The target is a lipocalin family protein from an uncultured Alistipes species. Its site combines a surface of beta strands with neighboring loops and a short helical stretch.

Target sequence: MFAAFALSSCGGGDDNNGGGGGQVGNDGIVGDWVLESYGGSSELAGKVYARFTDSGSFELYQNINEAGFTEFTGSYDYSDGKLSGTYSDGKAWKETYSVQVTKTTLKLTESGNKVAQFTATTIPDWVTTRASFAEVPAEERFF

Starting minibinder, 73 residues: QQVKKKIKSLEKRIKRYQRRQQYYAREIAAAAASKSGSERARERRSELEEKYERLRMILAELEEQLRQARAQQ

Modelled complex:
């Protein structure tokens, strides 16, 4: 089903120079995503956005405590159906996820089988421009 | 002694913001290496530069606070 590993293969050399995973556009996970459910609950729906870039970077925007969105950045590693990352402050994500992805959906499954279900979106400009850089403890970060 | 705690706190915060700024610097370089002239690519480059500038301003303020705290030692 997921020819994305092969069909989205990186383009020619120079175009890949700026991206960590090459020009993977839809090599599965590159794009903007909004959380719809986590562990079967919609409590966090619309309160988490993730962006994965073709340069191997991620951006996480979260508003879990209703105090406004906070932004985190870092790098990700996506290989063999597994996704992990490191924040720009050097801390690792809490989980290495198993990935199931289509053009419109991204499903990240934790080792304990808890599932984060995302839908493809465009992150609203007010989220990206107004999000705080404030420090949030690692245990409160979505990843 | 309170001044020393303030200095350590400022140094730690500055390092954290510098790491995030370095991250955006790499993203800007990656975007600059791209030859795309699309509106999406231009919007991404503009967004990255705006975030880099926000971080530069935050760091300038923290560095000034650090200079003031060190002068009180």
């Amino acid at each position: 089903m997921f020819a994305a590993f092969a069909l989205s293969s990186c383009g020619g050399g120079d175009d890949n120079n700026g991206g960590g995973g090459g020009q993977v556009g839809n090599d599965g996970i590159v794009g903007d995503w909004v959380l719809e459910s986590y562990g079967g609950s919609s409590e966090l729906a619309g309160k988490v956005y993730a962006r994965f870039t073709d340069s191997g970077s991620f951006e996480l925007y979260q508003n879990i405590n209703e105090a406004g969105f906070t932004e985190f950045t870092g790098s990700y590693d996506y290989s063999d159906g597994k996704l992990s990352g490191t924040y720009s402050d050097g801390k690792a994500w809490k989980e290495t996820y198993s990935v199931q992805v289509t053009k419109t959906t991204l499903k990240l499954t934790e080792s304990g089988n808890k599932v984060a279900q995302f839908t493809a979106t465009t992150i609203p400009d007010w989220v990206t421009t107004r999000a705080s850089f404030a420090e949030v403890p690692a245990e409160e970060r979505f990843f | 002694q309170q001044v020393k705690k303030k200095i350590k706190s400022l140094e730690k915060r500055i390092k954290r913001y510098q790491r995030r700024q370095q991250y955006y610097a790499r993203e800007i370089a990656a975007a600059a290496a791209s030859k795309s002239g699309s509106e999406r690519a231009r919007e991404r480059r503009s967004e990255l530069e705006e975030k880099y500038e926000r971080l530069r301003m935050i760091l300038a303020e923290l560095e000034e606070q650090l200079r003031q705290a060190r002068a009180q030692q």

Binder helix 1 lies across target strand residues Ser57, Glu71 and Thr73 and reaches the loops at Ser88, Asp89 and Glu135. Helix 2 meets a charged patch formed by target Arg51, Glu59 and Glu71, and both helices rest against target Phe133. All structures here are predictions, and every outcome is computed from the modelled interface rather than measured. Each round tests one swap on the reference, the best design so far.

## Round 1: R19K

Binder Arg19 rests against target Ser88 and hydrogen bonds to the Asp89 backbone. Lysine scores about level with the reference and is not adopted. Its placement is uncertain, so the contacts cannot explain the tie.

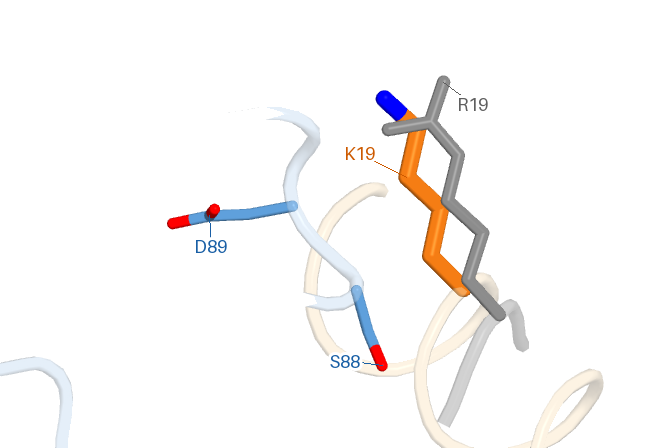
R19K beside target Ser88 and Asp89, with the old side chain in gray, the new one in orange and target residues in blue. Throughout, dashed lines are the polar contacts of just the one model drawn; a bond that most other predictions lack is treated as absent in the text.

## Round 2: K51N

Binder Lys51, on helix 2, forms salt bridges with target Glu59 and Glu71, hydrogen bonds to Tyr61 and touches Phe133, close to the target's like-charged Arg51. Asparagine is expected to reduce affinity, so lysine stays. No reliable geometry emerges, but a short, neutral side chain presumably cannot replace those salt bridges.

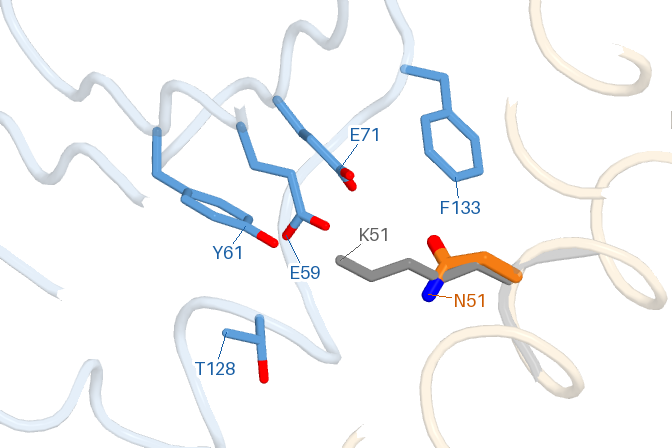
K51N overlaid on the reference pose, near target Glu59, Tyr61, Glu71 and Phe133.

## Round 3: Y23S

Binder Tyr23, on helix 1, covers target strand residues Ser57, Thr73 and Gly74. The serine variant scores below the reference and is dropped. Its contacts are unresolved, though losing the ring probably leaves this surface poorly covered.

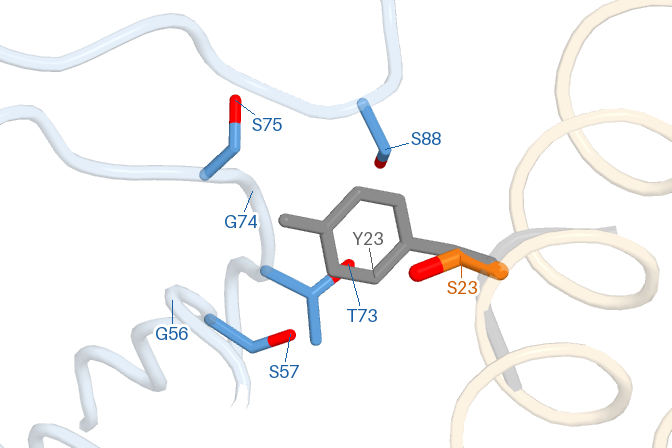
Y23S overlaid on the reference pose, with target Ser57, Thr73 and Gly74.

## Round 4: E27K

Binder Glu27 hydrogen bonds to target Ser55 and Ser57. Reversing its charge is computed to be unfavorable, and glutamate remains. The lysine cannot be placed with confidence; the serine hydroxyls may prefer a partner that accepts hydrogen bonds.

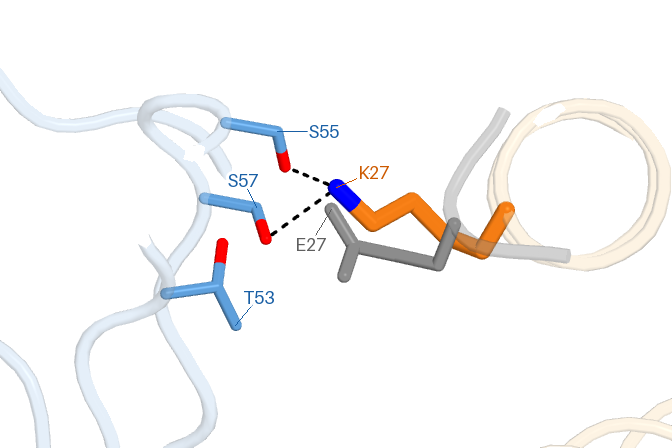
E27K next to target Thr53, Ser55 and Ser57.

## Round 5: E47A

On helix 2, binder Glu47 pairs with target Arg51 but also sits near the negative Glu59. Alanine leaves predicted binding essentially unchanged, and the reference stands. The new geometry is uncertain, but removing an attraction together with a repulsion could roughly balance out.

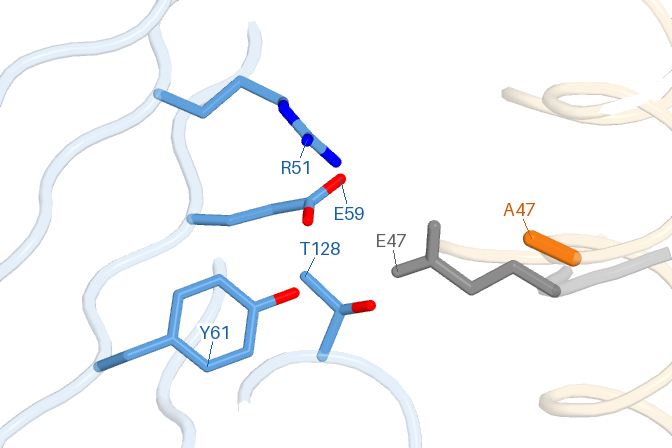
E47A with target Arg51, Glu59, Tyr61 and Thr128.

## Round 6: Y17R

Binder Tyr17 leans on target Phe133. With arginine, the design scores about the same, so tyrosine is retained. Binder Arg17 forms a salt bridge with target Glu135 and the pose shifts: binder Tyr23 gains a hydrogen bond to target Ser57, while binder Tyr24 trades target Thr73 for Phe133. The gains and losses appear to cancel.

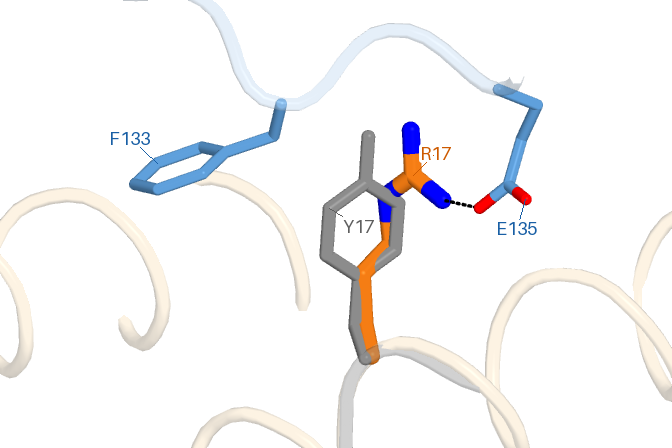
Y17R beside target Phe133 and Glu135.

## Round 7: R16Y

Binder Arg16, on helix 1, lies against target Glu135. Tyrosine is predicted to boost binding greatly, and this variant becomes the reference.

Binder Tyr16 touches both target Asp89 and Glu135. Binder Arg19 adds packing against target Asp89 and binder Tyr23 hydrogen bonds to target Ser57, although binder Ile58 loses target Phe133. The likely benefit is a broad, rigid ring spanning two target loops, which seems to outweigh a positive charge even among acidic residues.

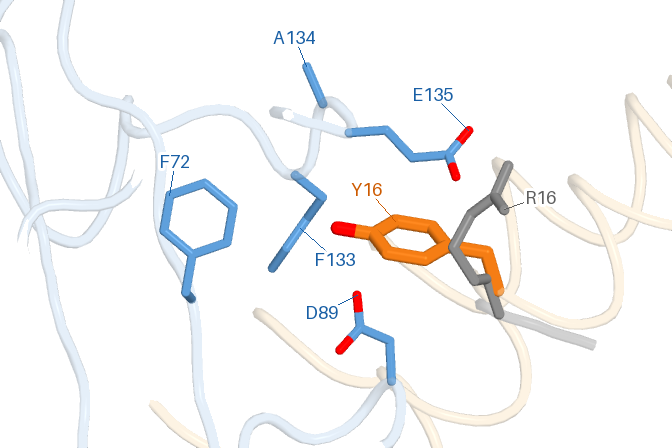
R16Y among target Phe72, Asp89, Phe133 and Glu135.

## Round 8: E27R

In the new reference, binder Glu27 hydrogen bonds to target Ser57. Arginine is expected to reduce affinity and is set aside. It forms a salt bridge with target Glu59, as binder Arg13 does with target Glu135, and binder Tyr17 replaces Arg20 in bonding to the target Phe133 backbone. These gains do not explain the decline. As with lysine, losing the acceptor for target Ser57 may matter more.

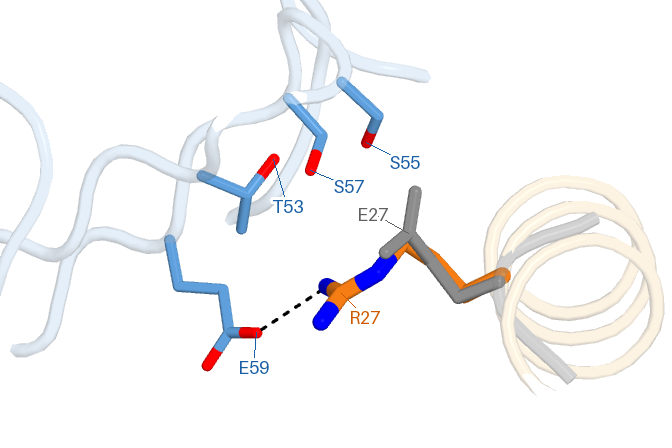
E27R near target Ser55, Ser57 and Glu59.

## Round 9: Y23D

Binder Tyr23 now sits on target Ser57 and Thr73, with a hydrogen bond to the serine. Aspartate is predicted to diminish binding and is not kept. It touches and hydrogen bonds to target Thr73 alone. Binder Arg19 also loses its packing against target Asp89, and binder Arg20 its bond to the target Phe133 backbone. A new polar contact apparently cannot make up for the ring's surface.

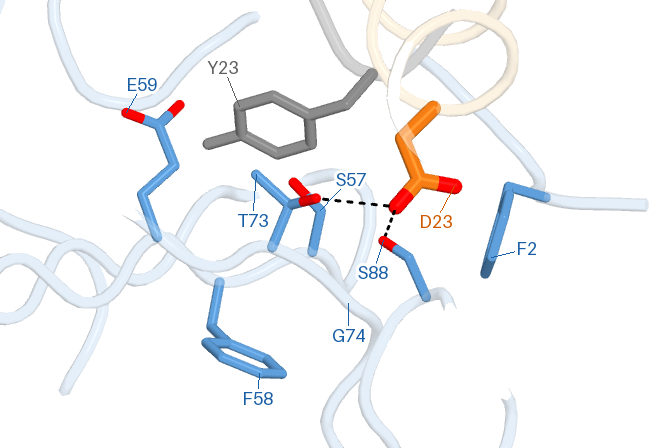
Y23D with target Ser57, Glu59, Thr73 and Gly74.

## Round 10: Y23F

This swap removes the hydroxyl from binder Tyr23, which bonds to target Ser57 and contacts Thr73. Phenylalanine scores above the reference and is carried forward. The hydrogen bond disappears, but the ring covers target Ser57, Thr73 and Gly74. Without a hydroxyl to accommodate, it may settle more closely over the glycine, where no side chain is in the way.

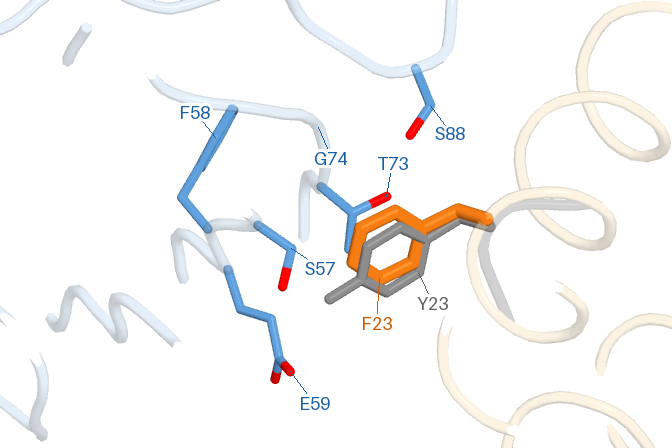
Y23F over target Ser57, Thr73 and Gly74.

## Round 11: F23L

Binder Phe23 spans target Ser57, Thr73 and Gly74; leucine is also hydrophobic, but branched. The swap is computed to be strongly unfavorable, so phenylalanine stays. Leucine keeps target Thr73 and Gly74 but misses Ser57. Binder Arg19 moves from target Asp89 to Ser88, binder Arg20 meets target Phe133, and binder Lys51 approaches the like charge of target Arg51. A flat ring's shape and reach seem to matter beyond hydrophobicity.

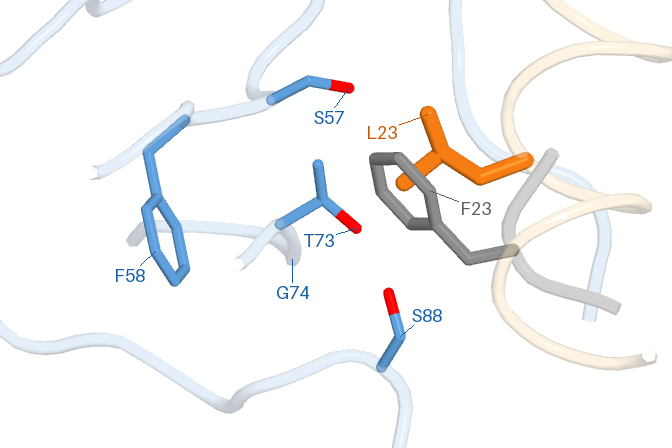
F23L beside target Ser57, Thr73, Gly74 and Ser88.

## Round 12: K51Q

Binder Lys51 still bridges target Glu59 and Glu71, bonds to Tyr61 and touches Phe133. Glutamine scores far below the reference and is discarded. Its position is not dependable, but the results with both neutral amides suggest that this acidic patch needs the positive charge.

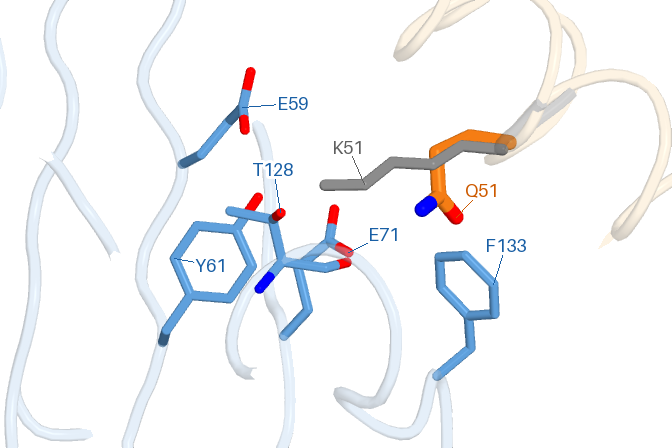
K51Q overlaid on the reference pose, with target Glu59, Tyr61, Glu71 and Phe133.

## Round 13: R20Y

Binder Arg20, on helix 1, forms a salt bridge with target Glu71 and hydrogen bonds to the backbones of Glu71 and Phe133. Tyrosine is expected to enhance affinity, giving a new reference.

The ring nestles against target Phe72, Thr73, Ser88 and Asp89, with a hydrogen bond to Asp89. Binder Arg13 also pairs with target Glu135, and binder Tyr24 reaches target Phe133. Filling the space between strand and loop probably repays the loss of arginine's polar contacts.

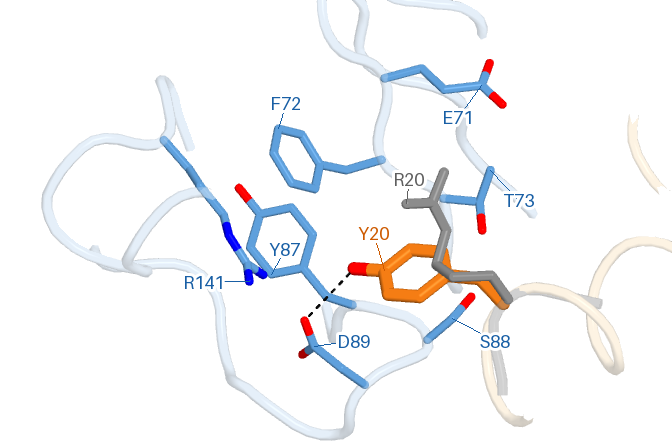
R20Y among target Glu71, Phe72, Thr73, Ser88 and Asp89.

## Round 14: Y20F

Binder Tyr20 sits between the target's strand and loop, hydrogen bonded to Asp89. Removing its hydroxyl is predicted to diminish binding, and tyrosine is kept. Phenylalanine holds target Phe72 and Thr73 but leaves Ser88 and Asp89 for Phe133. Binder Arg13 and Tyr17 lose target Glu135, and Tyr17 its backbone bond to target Phe133, while binder Phe23 gains target Glu59. The hydroxyl likely anchors the ring toward the loop.

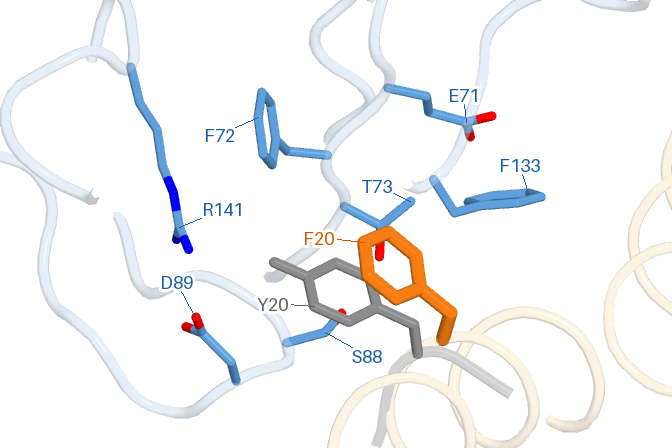
Y20F with target Phe72, Thr73, Asp89 and Phe133.

## Round 15: R19G

Binder Arg19 lies along target Ser88 and Asp89 and bonds to the latter's backbone. Glycine scores below the reference and is rejected. It only grazes target Ser88; binder Tyr20 loses its bond to target Asp89, and binder Arg54 and Ile58 come away from target Phe133. Lost loop contact is a plausible cause, and glycine may also loosen the helix.

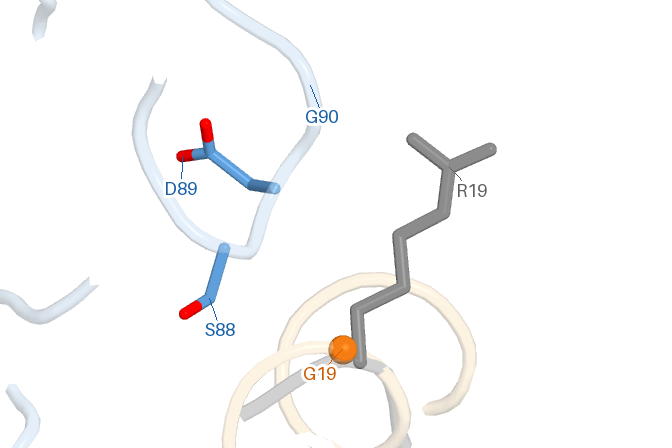
R19G near target Ser88, Asp89 and Gly90.

## Round 16: R54K

Binder Arg54, on helix 2, hydrogen bonds to the backbones of target Thr129 and Ala131 and rests on Phe133. Lysine makes little difference to computed affinity, so the reference is unchanged. It preserves these contacts, which probably explains the tie. Elsewhere, binder Arg13 adds packing against target Glu135, and binder Lys51 loses its bond to target Tyr61.

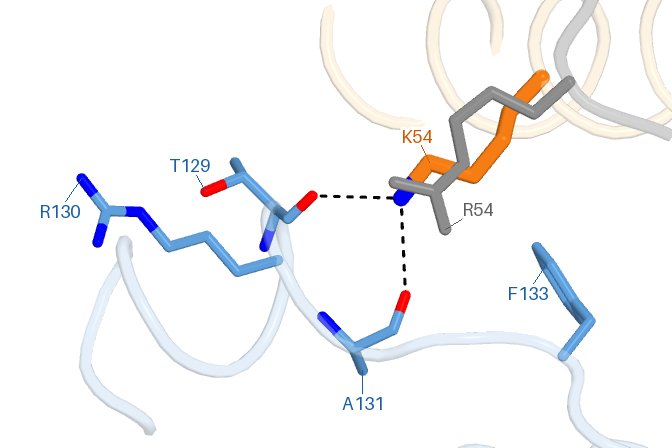
R54K beside target Thr129, Ala131 and Phe133.

## What the target wants

The best design carries R16Y+R20Y+Y23F. It scores far above the starting design, and its interface is predicted with confidence.

Final sequence: QQVKKKIKSLEKRIKYYQRYQQFYAREIAAAAASKSGSERARERRSELEEKYERLRMILAELEEQLRQARAQQ

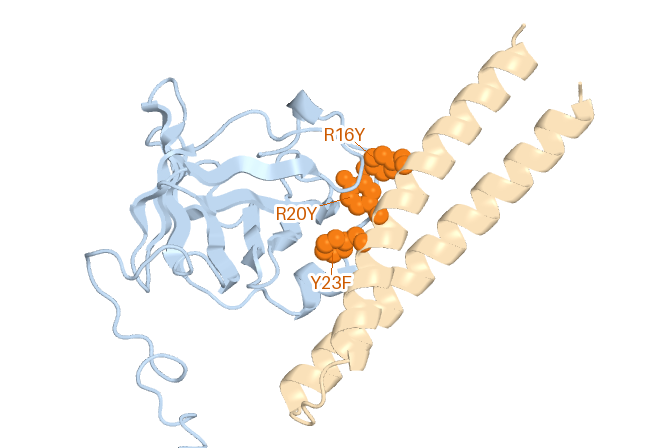
The final complex, with the target in pale blue, the binder in pale orange and the R16Y+R20Y+Y23F side chains as orange spheres.

The predictions favor a row of aromatic side chains along binder helix 1. Tyrosine at position 16 spans target Asp89 and Glu135. Tyrosine at 20 lies against target Phe72 and Thr73 while bonding to Asp89, and phenylalanine at 23 covers target Ser57, Thr73 and Gly74. A hydroxyl's value depends on its surroundings: it is favored at 20 and better omitted at 23.

On helix 2, they favor lysine at 51, facing target Glu71 and Tyr61, and accept either arginine or lysine at 54 to bond to the target backbone. These residues join binder Tyr17, Tyr24, Leu55 and Ile58 around target Phe133. Binder position 19 suits a long, basic side chain, while the starting design tolerates arginine at 17 and alanine at 47.

The predictions argue against serine, aspartate or leucine at binder position 23, neutral amides at 51 and glycine at 19. They also disfavor a positive charge at 27, even though binder Glu27 shows no direct contact in the final interface.